# A nanobody against a CENP-V/GFA domain-containing protein

The target is a CENP-V/GFA domain-containing protein from Halomonadaceae.

Target sequence: MSNGPFYQGDCGCGAVTLMATGAPLGAADCDCPDCCGEDGSATRLLFWPEVSVQFAGGFDELEHHRARHGGEKLRCRRCQEWVLTIHEEAGIMALPAEVLPEMTEPVVDDAALLDRLGHR

Starting nanobody, numbered sequentially along the chain: QVQLQESGGGLVQAGGSLRLSCAASGSILSIYPMTWYRQAPGKQREWVATMAPDGSTFYASSVEGRFTLSRDNAKNTVYLQMNSLKPEDTAVYYCNLQRFTTLYWGQGTQVTVSS

Every structure and outcome here is predicted, and none comes from measurement.

## CDR3 and its neighbors

The first trial changes binder Arg99 to Asn, and predicted binding is worse than that of the parent sequence, meaning the best design so far. Arg99 only grazes target Glu50, and the variant cannot be placed reliably, so the contacts leave the loss unexplained. Only improvements are carried forward, so Arg99 stays.

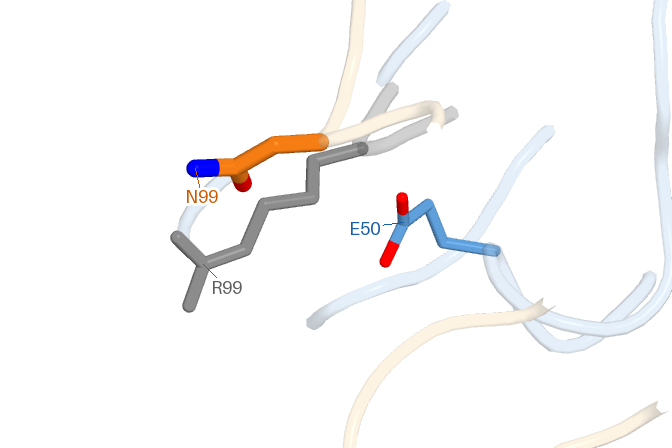
Arg99 to Asn beside target Glu50, with the old side chain gray, the new one orange and the target blue. Each close-up shows one of several predicted models, with close polar atoms joined by dashes; the text counts only contacts that most of the models share.

In the modelled complex, a binder with Thr35 to Leu and Gln98 to Val binds far less favorably and finds no dependable position. Thr35 hydrogen-bonds to target Gln54, and Gln98 to the target backbone at Val53 and Phe55. Hydrocarbon side chains cannot make these bonds, a likely cause, though neither mutation is tested alone.

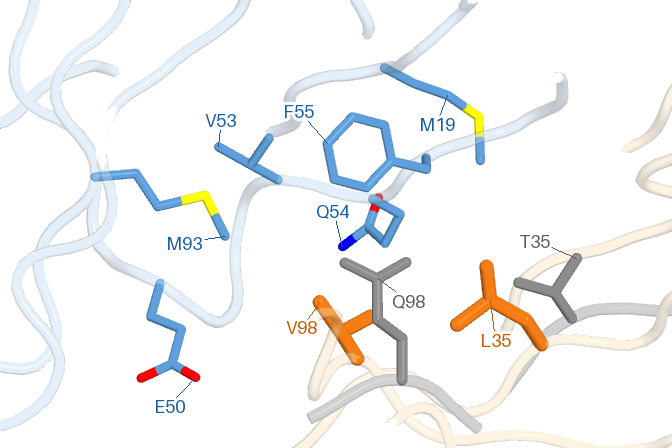
Thr35 to Leu and Gln98 to Val near target Val53, Gln54 and Phe55.

If binder Phe100 were changed to Met and Leu103 to Tyr, predicted binding would stay about the same. Met100 keeps target Glu50 and Glu88 but loses Ile86 and Gly91, and binder Gln98 loses its bond to target Val53. Tyr103 packs against target Phe55 as well as Phe59, which may compensate.

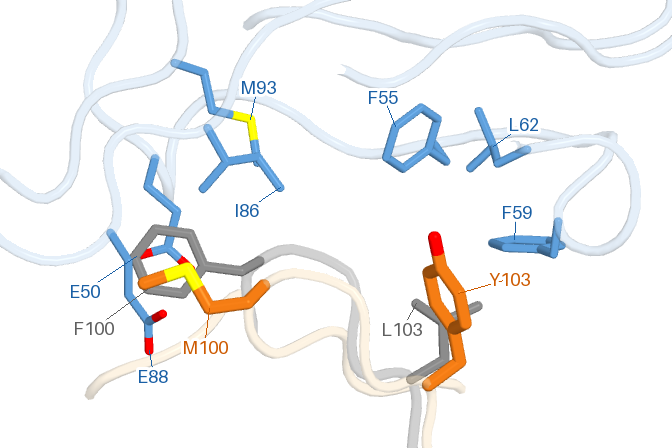
Phe100 to Met and Leu103 to Tyr near target Glu50, Phe55, Phe59 and Ile86.

## Aromatic positions in CDR2 and CDR3

Given Ser56 to Asn and Phe58 to Tyr, the nanobody is predicted to bind better. Ser56 has no steady partner, whereas Asn56 meets target Asn3. Tyr58 retains target Phe6 and Thr21 and adds Gly4. Binder Thr57, Tyr59 and Glu64 also engage the target's first three residues, so the gain may reflect a broader interface. Both mutations enter the parent sequence.

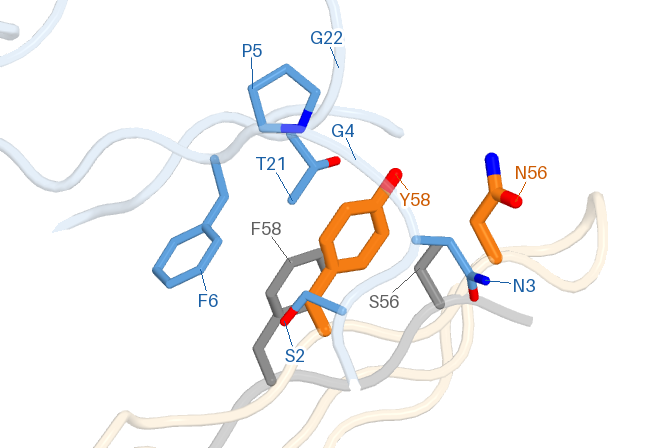
Ser56 to Asn and Phe58 to Tyr near target Asn3, Gly4, Phe6 and Thr21.

The binder is next modified by Phe100 to Glu, and its predicted affinity falls sharply, with no reliable bound arrangement. The phenyl ring lies against target Glu50, Ile86 and Glu88. A carboxylate there would presumably sacrifice nonpolar packing and repel both glutamates.

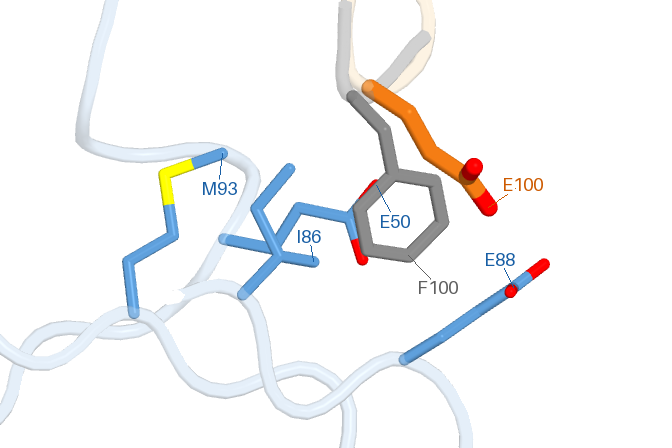
Phe100 to Glu among target Glu50, Ile86, Glu88 and Met93.

Should the binder carry Tyr58 to Glu and Phe100 to Asn, its affinity is expected to fall steeply. The variant's placement is uncertain. Polar groups replace one ring resting on target Phe6 and another on target Ile86, plausibly weakening both patches, though their shares cannot be separated.

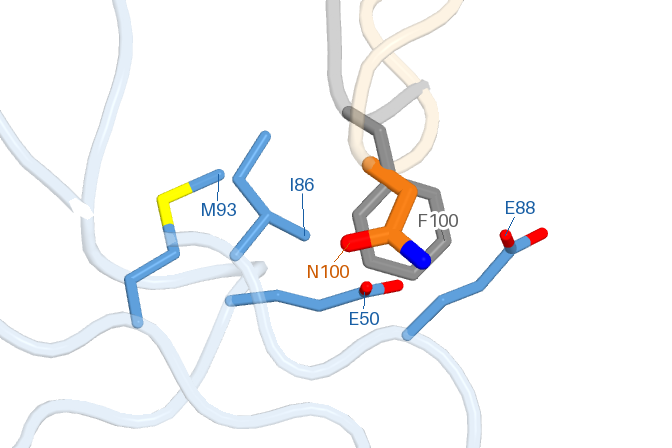
Phe100 to Asn among target Glu50, Ile86, Glu88 and Met93.

## Loops around target Glu50, Val51 and Asn3

After binder Arg99 is changed to Lys, computed binding is worse than that of the parent sequence. Both side chains merely brush target Glu50, while binder Glu64 loses a hydrogen bond to the backbone of target Ser2. Local contacts explain little, but positive charge alone appears insufficient.

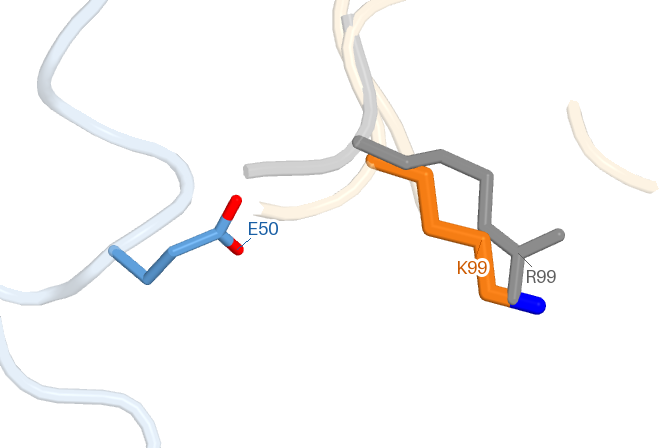
Arg99 to Lys beside target Glu50.

In the modelled complex, the binder with Tyr32 to Gly and Asn56 to Pro binds less favorably. Gly32 gives up the packing on target Val51, and Pro56 scarcely reaches target Asn3. Lost contact or altered loop flexibility at either position could be responsible.

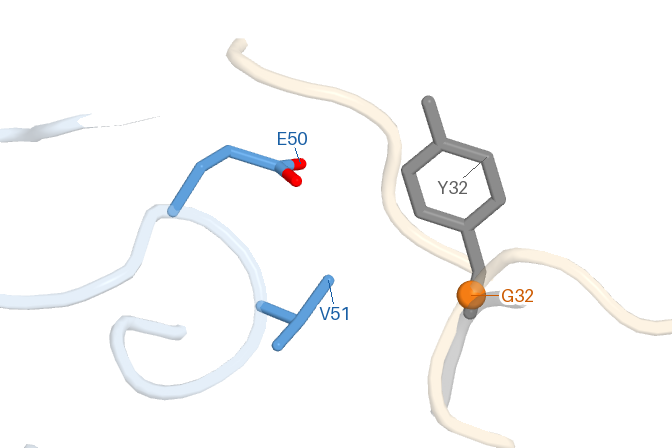
Tyr32 to Gly near target Glu50 and Val51.

If binder Tyr32 were changed to Asn and Phe100 to Glu, predicted binding would be severely compromised. No trustworthy complex emerges once the rings against target Val51 and Ile86 are gone. Glu100 is already very damaging alone, so little can be inferred about Asn32.

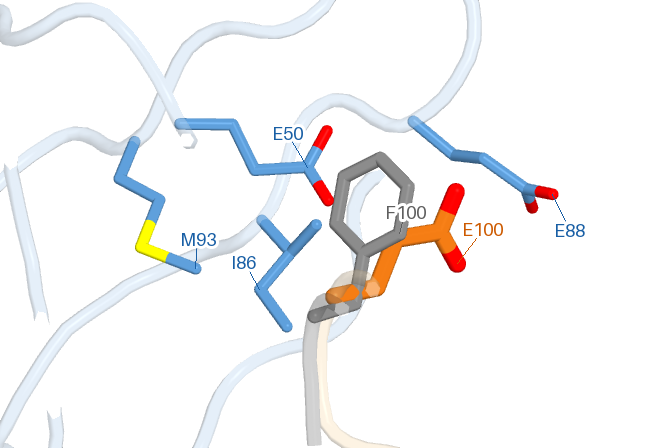
Phe100 to Glu near target Glu50, Ile86, Glu88 and Met93.

Given Asn56 to Glu, the nanobody is expected to bind worse. Glu56 leaves target Asn3 and only skims Ser2. Binder Thr57 loses its backbone pairing with target Asn3, and binder Tyr59 and Glu64 lose packing on the target's N terminus. Negative charge may be unwelcome at this position.

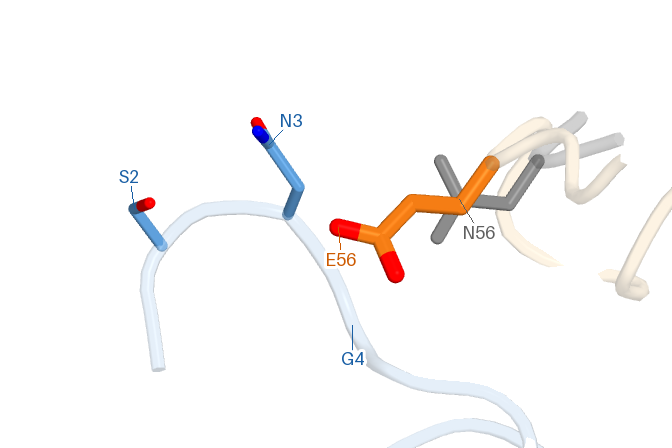
Asn56 to Glu near target Ser2, Asn3 and Gly4.

The binder is then modified by Pro33 to Gln, and its predicted affinity falls. Pro33 sits against target Val51 and Gln54. Gln33 instead hydrogen-bonds to target Thr21 and touches Ser52, while binder Asn96 gains a bond to target Gln54. The new polar contacts apparently do not repay the loss of proline's snug fit or rigidity.

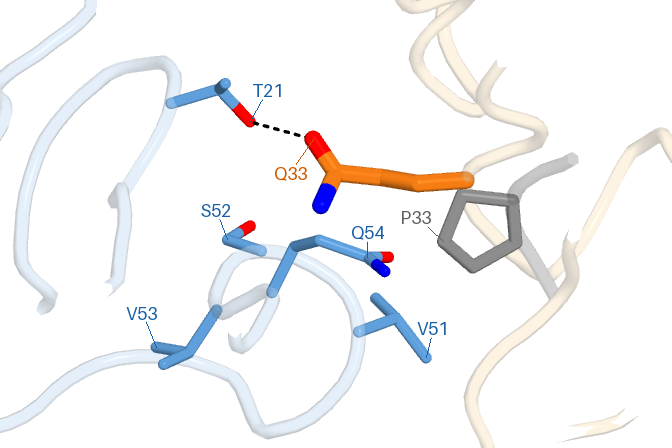
Pro33 to Gln among target Thr21, Val51, Ser52 and Gln54.

Should the binder carry Phe100 to Tyr, its affinity is expected to fall. Tyr100 still meets target Glu50 and Glu88, but loses Ile86 and the bond from its own backbone to Glu50. Binder Tyr32 and Tyr58 also part from target Val51 and Gly4, respectively. The added hydroxyl may fit poorly in this partly nonpolar site and shift the binder.

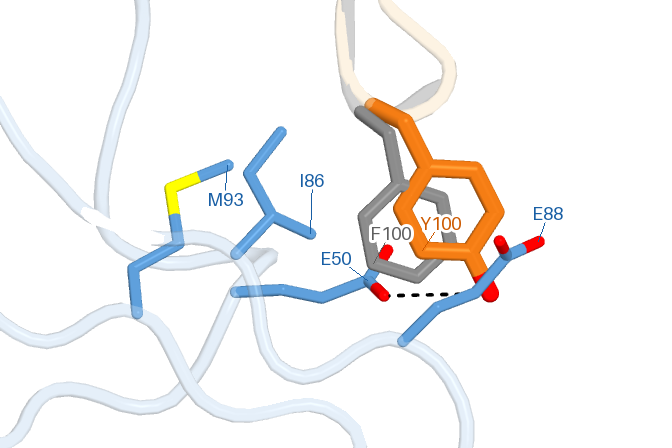
Phe100 to Tyr among target Glu50, Ile86, Glu88 and Met93.

## CDR2 and the target's N terminus

After binder Asn56 is changed to Ala, computed binding is on par with that of the parent sequence. Ala56 has no lasting target contact, so the touch of Asn56 on target Asn3 seems dispensable. This hints that Tyr58 matters more in the earlier paired gain.

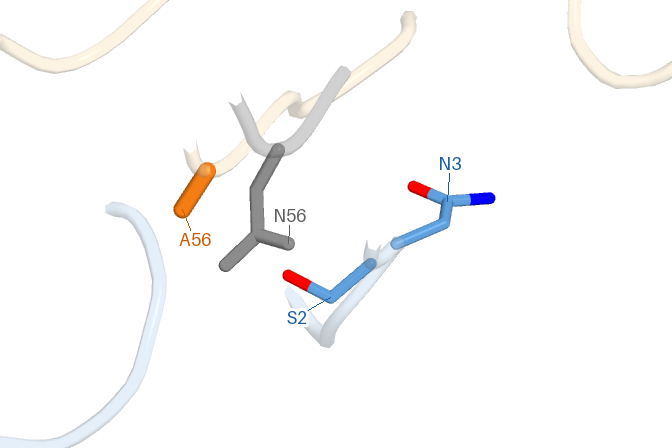
Asn56 to Ala near target Ser2 and Asn3.

In the modelled complex, the variant with Thr57 to Ile and Tyr59 to Trp binds about as favorably as the parent sequence. Ile57 loses the hydrogen bonds to target Asn3, and Trp59 keeps target Met1 but lets go of Ser2. These bonds may be worth little, since chain ends are often mobile and well hydrated.

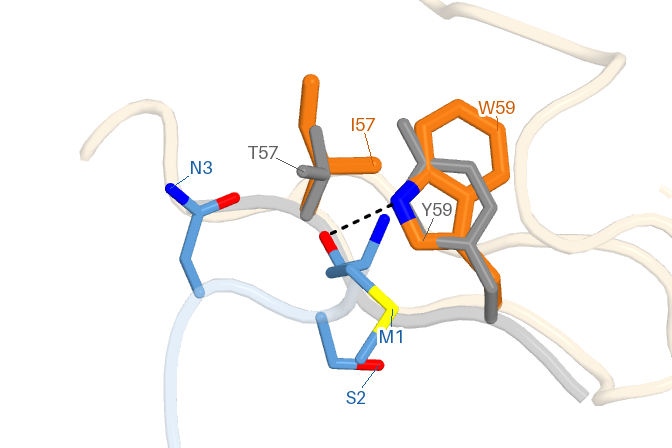
Thr57 to Ile and Tyr59 to Trp near target Met1, Ser2 and Asn3.

If binder Thr57 were changed to Ala, predicted binding would be essentially untouched. The side-chain bond to target Asn3 goes, but the bonds made by the binder's backbone survive, as they need no hydroxyl. Binder Tyr37 and Gln98 gain packing on target Phe59 and Phe55, respectively, which may offset any small loss.

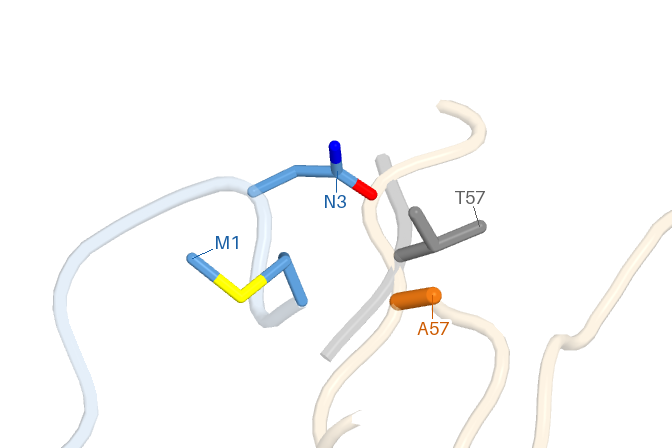
Thr57 to Ala near target Met1 and Asn3.

Given Asn56 to Leu, the nanobody is predicted to bind much as before. Leu56 leaves target Asn3 and hardly reaches Ser2. Binder Thr57 trades its backbone pairing with target Asn3 for a bond to Ser2, and binder Glu64 and Thr68 pick up target Asn3 and Met1. Binder Tyr32 and Tyr59 lose packing on target Val51 and Ser2. The target's N terminus seems able to adopt several comparable arrangements.

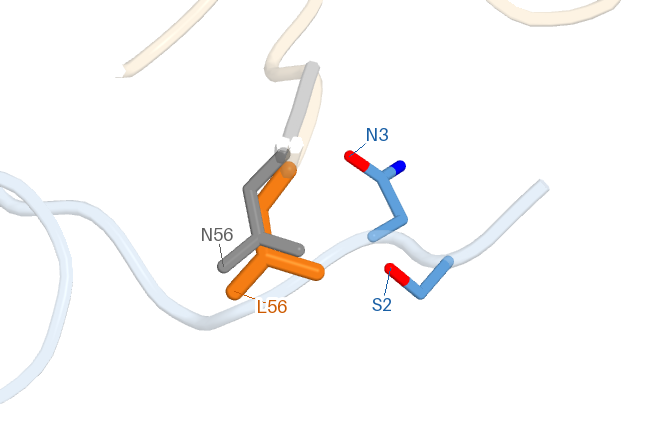
Asn56 to Leu near target Ser2 and Asn3.

## CDR1 and CDR3 beside target Glu50 and Phe55

The binder is modified by Tyr32 to Arg, and its predicted affinity rises. Tyr32 rests on target Val51, whereas Arg32 forms a salt bridge with target Glu50. Binder Tyr37 also gains contact with target Phe59. A long, positive side chain probably suits this acidic edge better than a ring does. Arg32 joins the parent sequence.

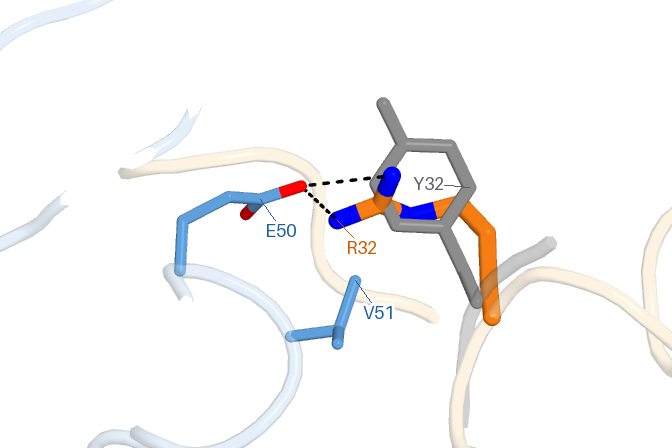
Tyr32 to Arg near target Glu50 and Val51.

Should the binder carry Thr101 to Ala, its affinity is expected to rise. Thr101 presses against target Phe55 and His64, while Ala101 only lightly touches these and Leu74, Ile86 and Met93. A small methyl group may relieve crowding or avoid burying a hydroxyl in mostly nonpolar surroundings. The mutation is kept.

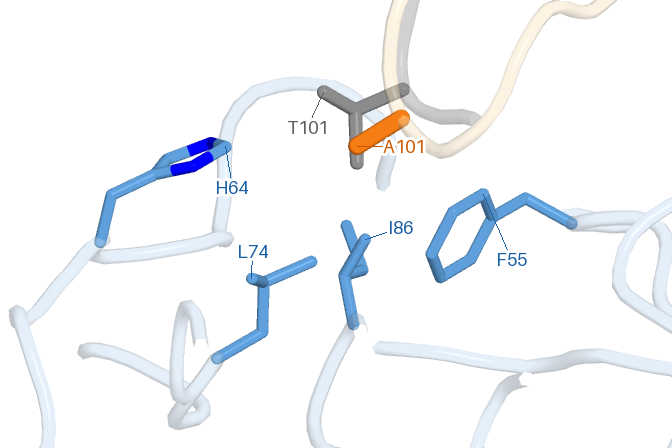
Thr101 to Ala among target Phe55, His64, Leu74 and Ile86.

## The interface as a whole

The best design combines Tyr32 to Arg, Ser56 to Asn, Phe58 to Tyr and Thr101 to Ala. Its predicted binding is far better than that of the starting nanobody, and its interface is modelled with confidence.

Final sequence: QVQLQESGGGLVQAGGSLRLSCAASGSILSIRPMTWYRQAPGKQREWVATMAPDGNTYYASSVEGRFTLSRDNAKNTVYLQMNSLKPEDTAVYYCNLQRFATLYWGQGTQVTVSS

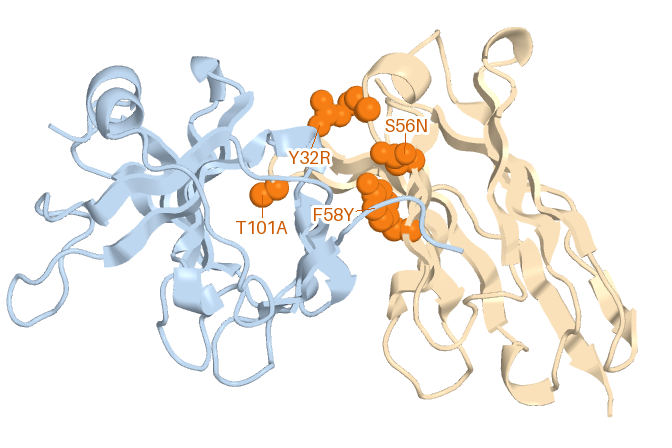
The final complex, with the target pale blue, the binder pale orange and the side chains that differ from the start as orange spheres.

In CDR3, the predictions favor Phe at binder position 100, against target Ile86 and Met93, with a small Ala at 101. Met100 is tolerated alongside Tyr103, but Tyr and especially Glu at 100 are best avoided. Arg at 99 outperforms Asn and Lys, and forms a salt bridge with target Glu88 in the final complex. Binder Gln98 bonds to the target backbone, and making it and Thr35 nonpolar together is very costly.

In CDR1, they favor Arg32 opposite target Glu50, and Pro over Gln at 33. In CDR2, they favor Tyr58 against target Phe6, while positions 56, 57 and 59 accept various neutral side chains. Glu at 56 is disfavored, and Pro there remains suspect. The binder's Tyr37, Leu103 and Trp105 cover target Phe59, and its Trp47 covers target Phe6 and Met19. Large hydrophobic side chains seem worth keeping at these four positions, although only 103 is varied in the trials.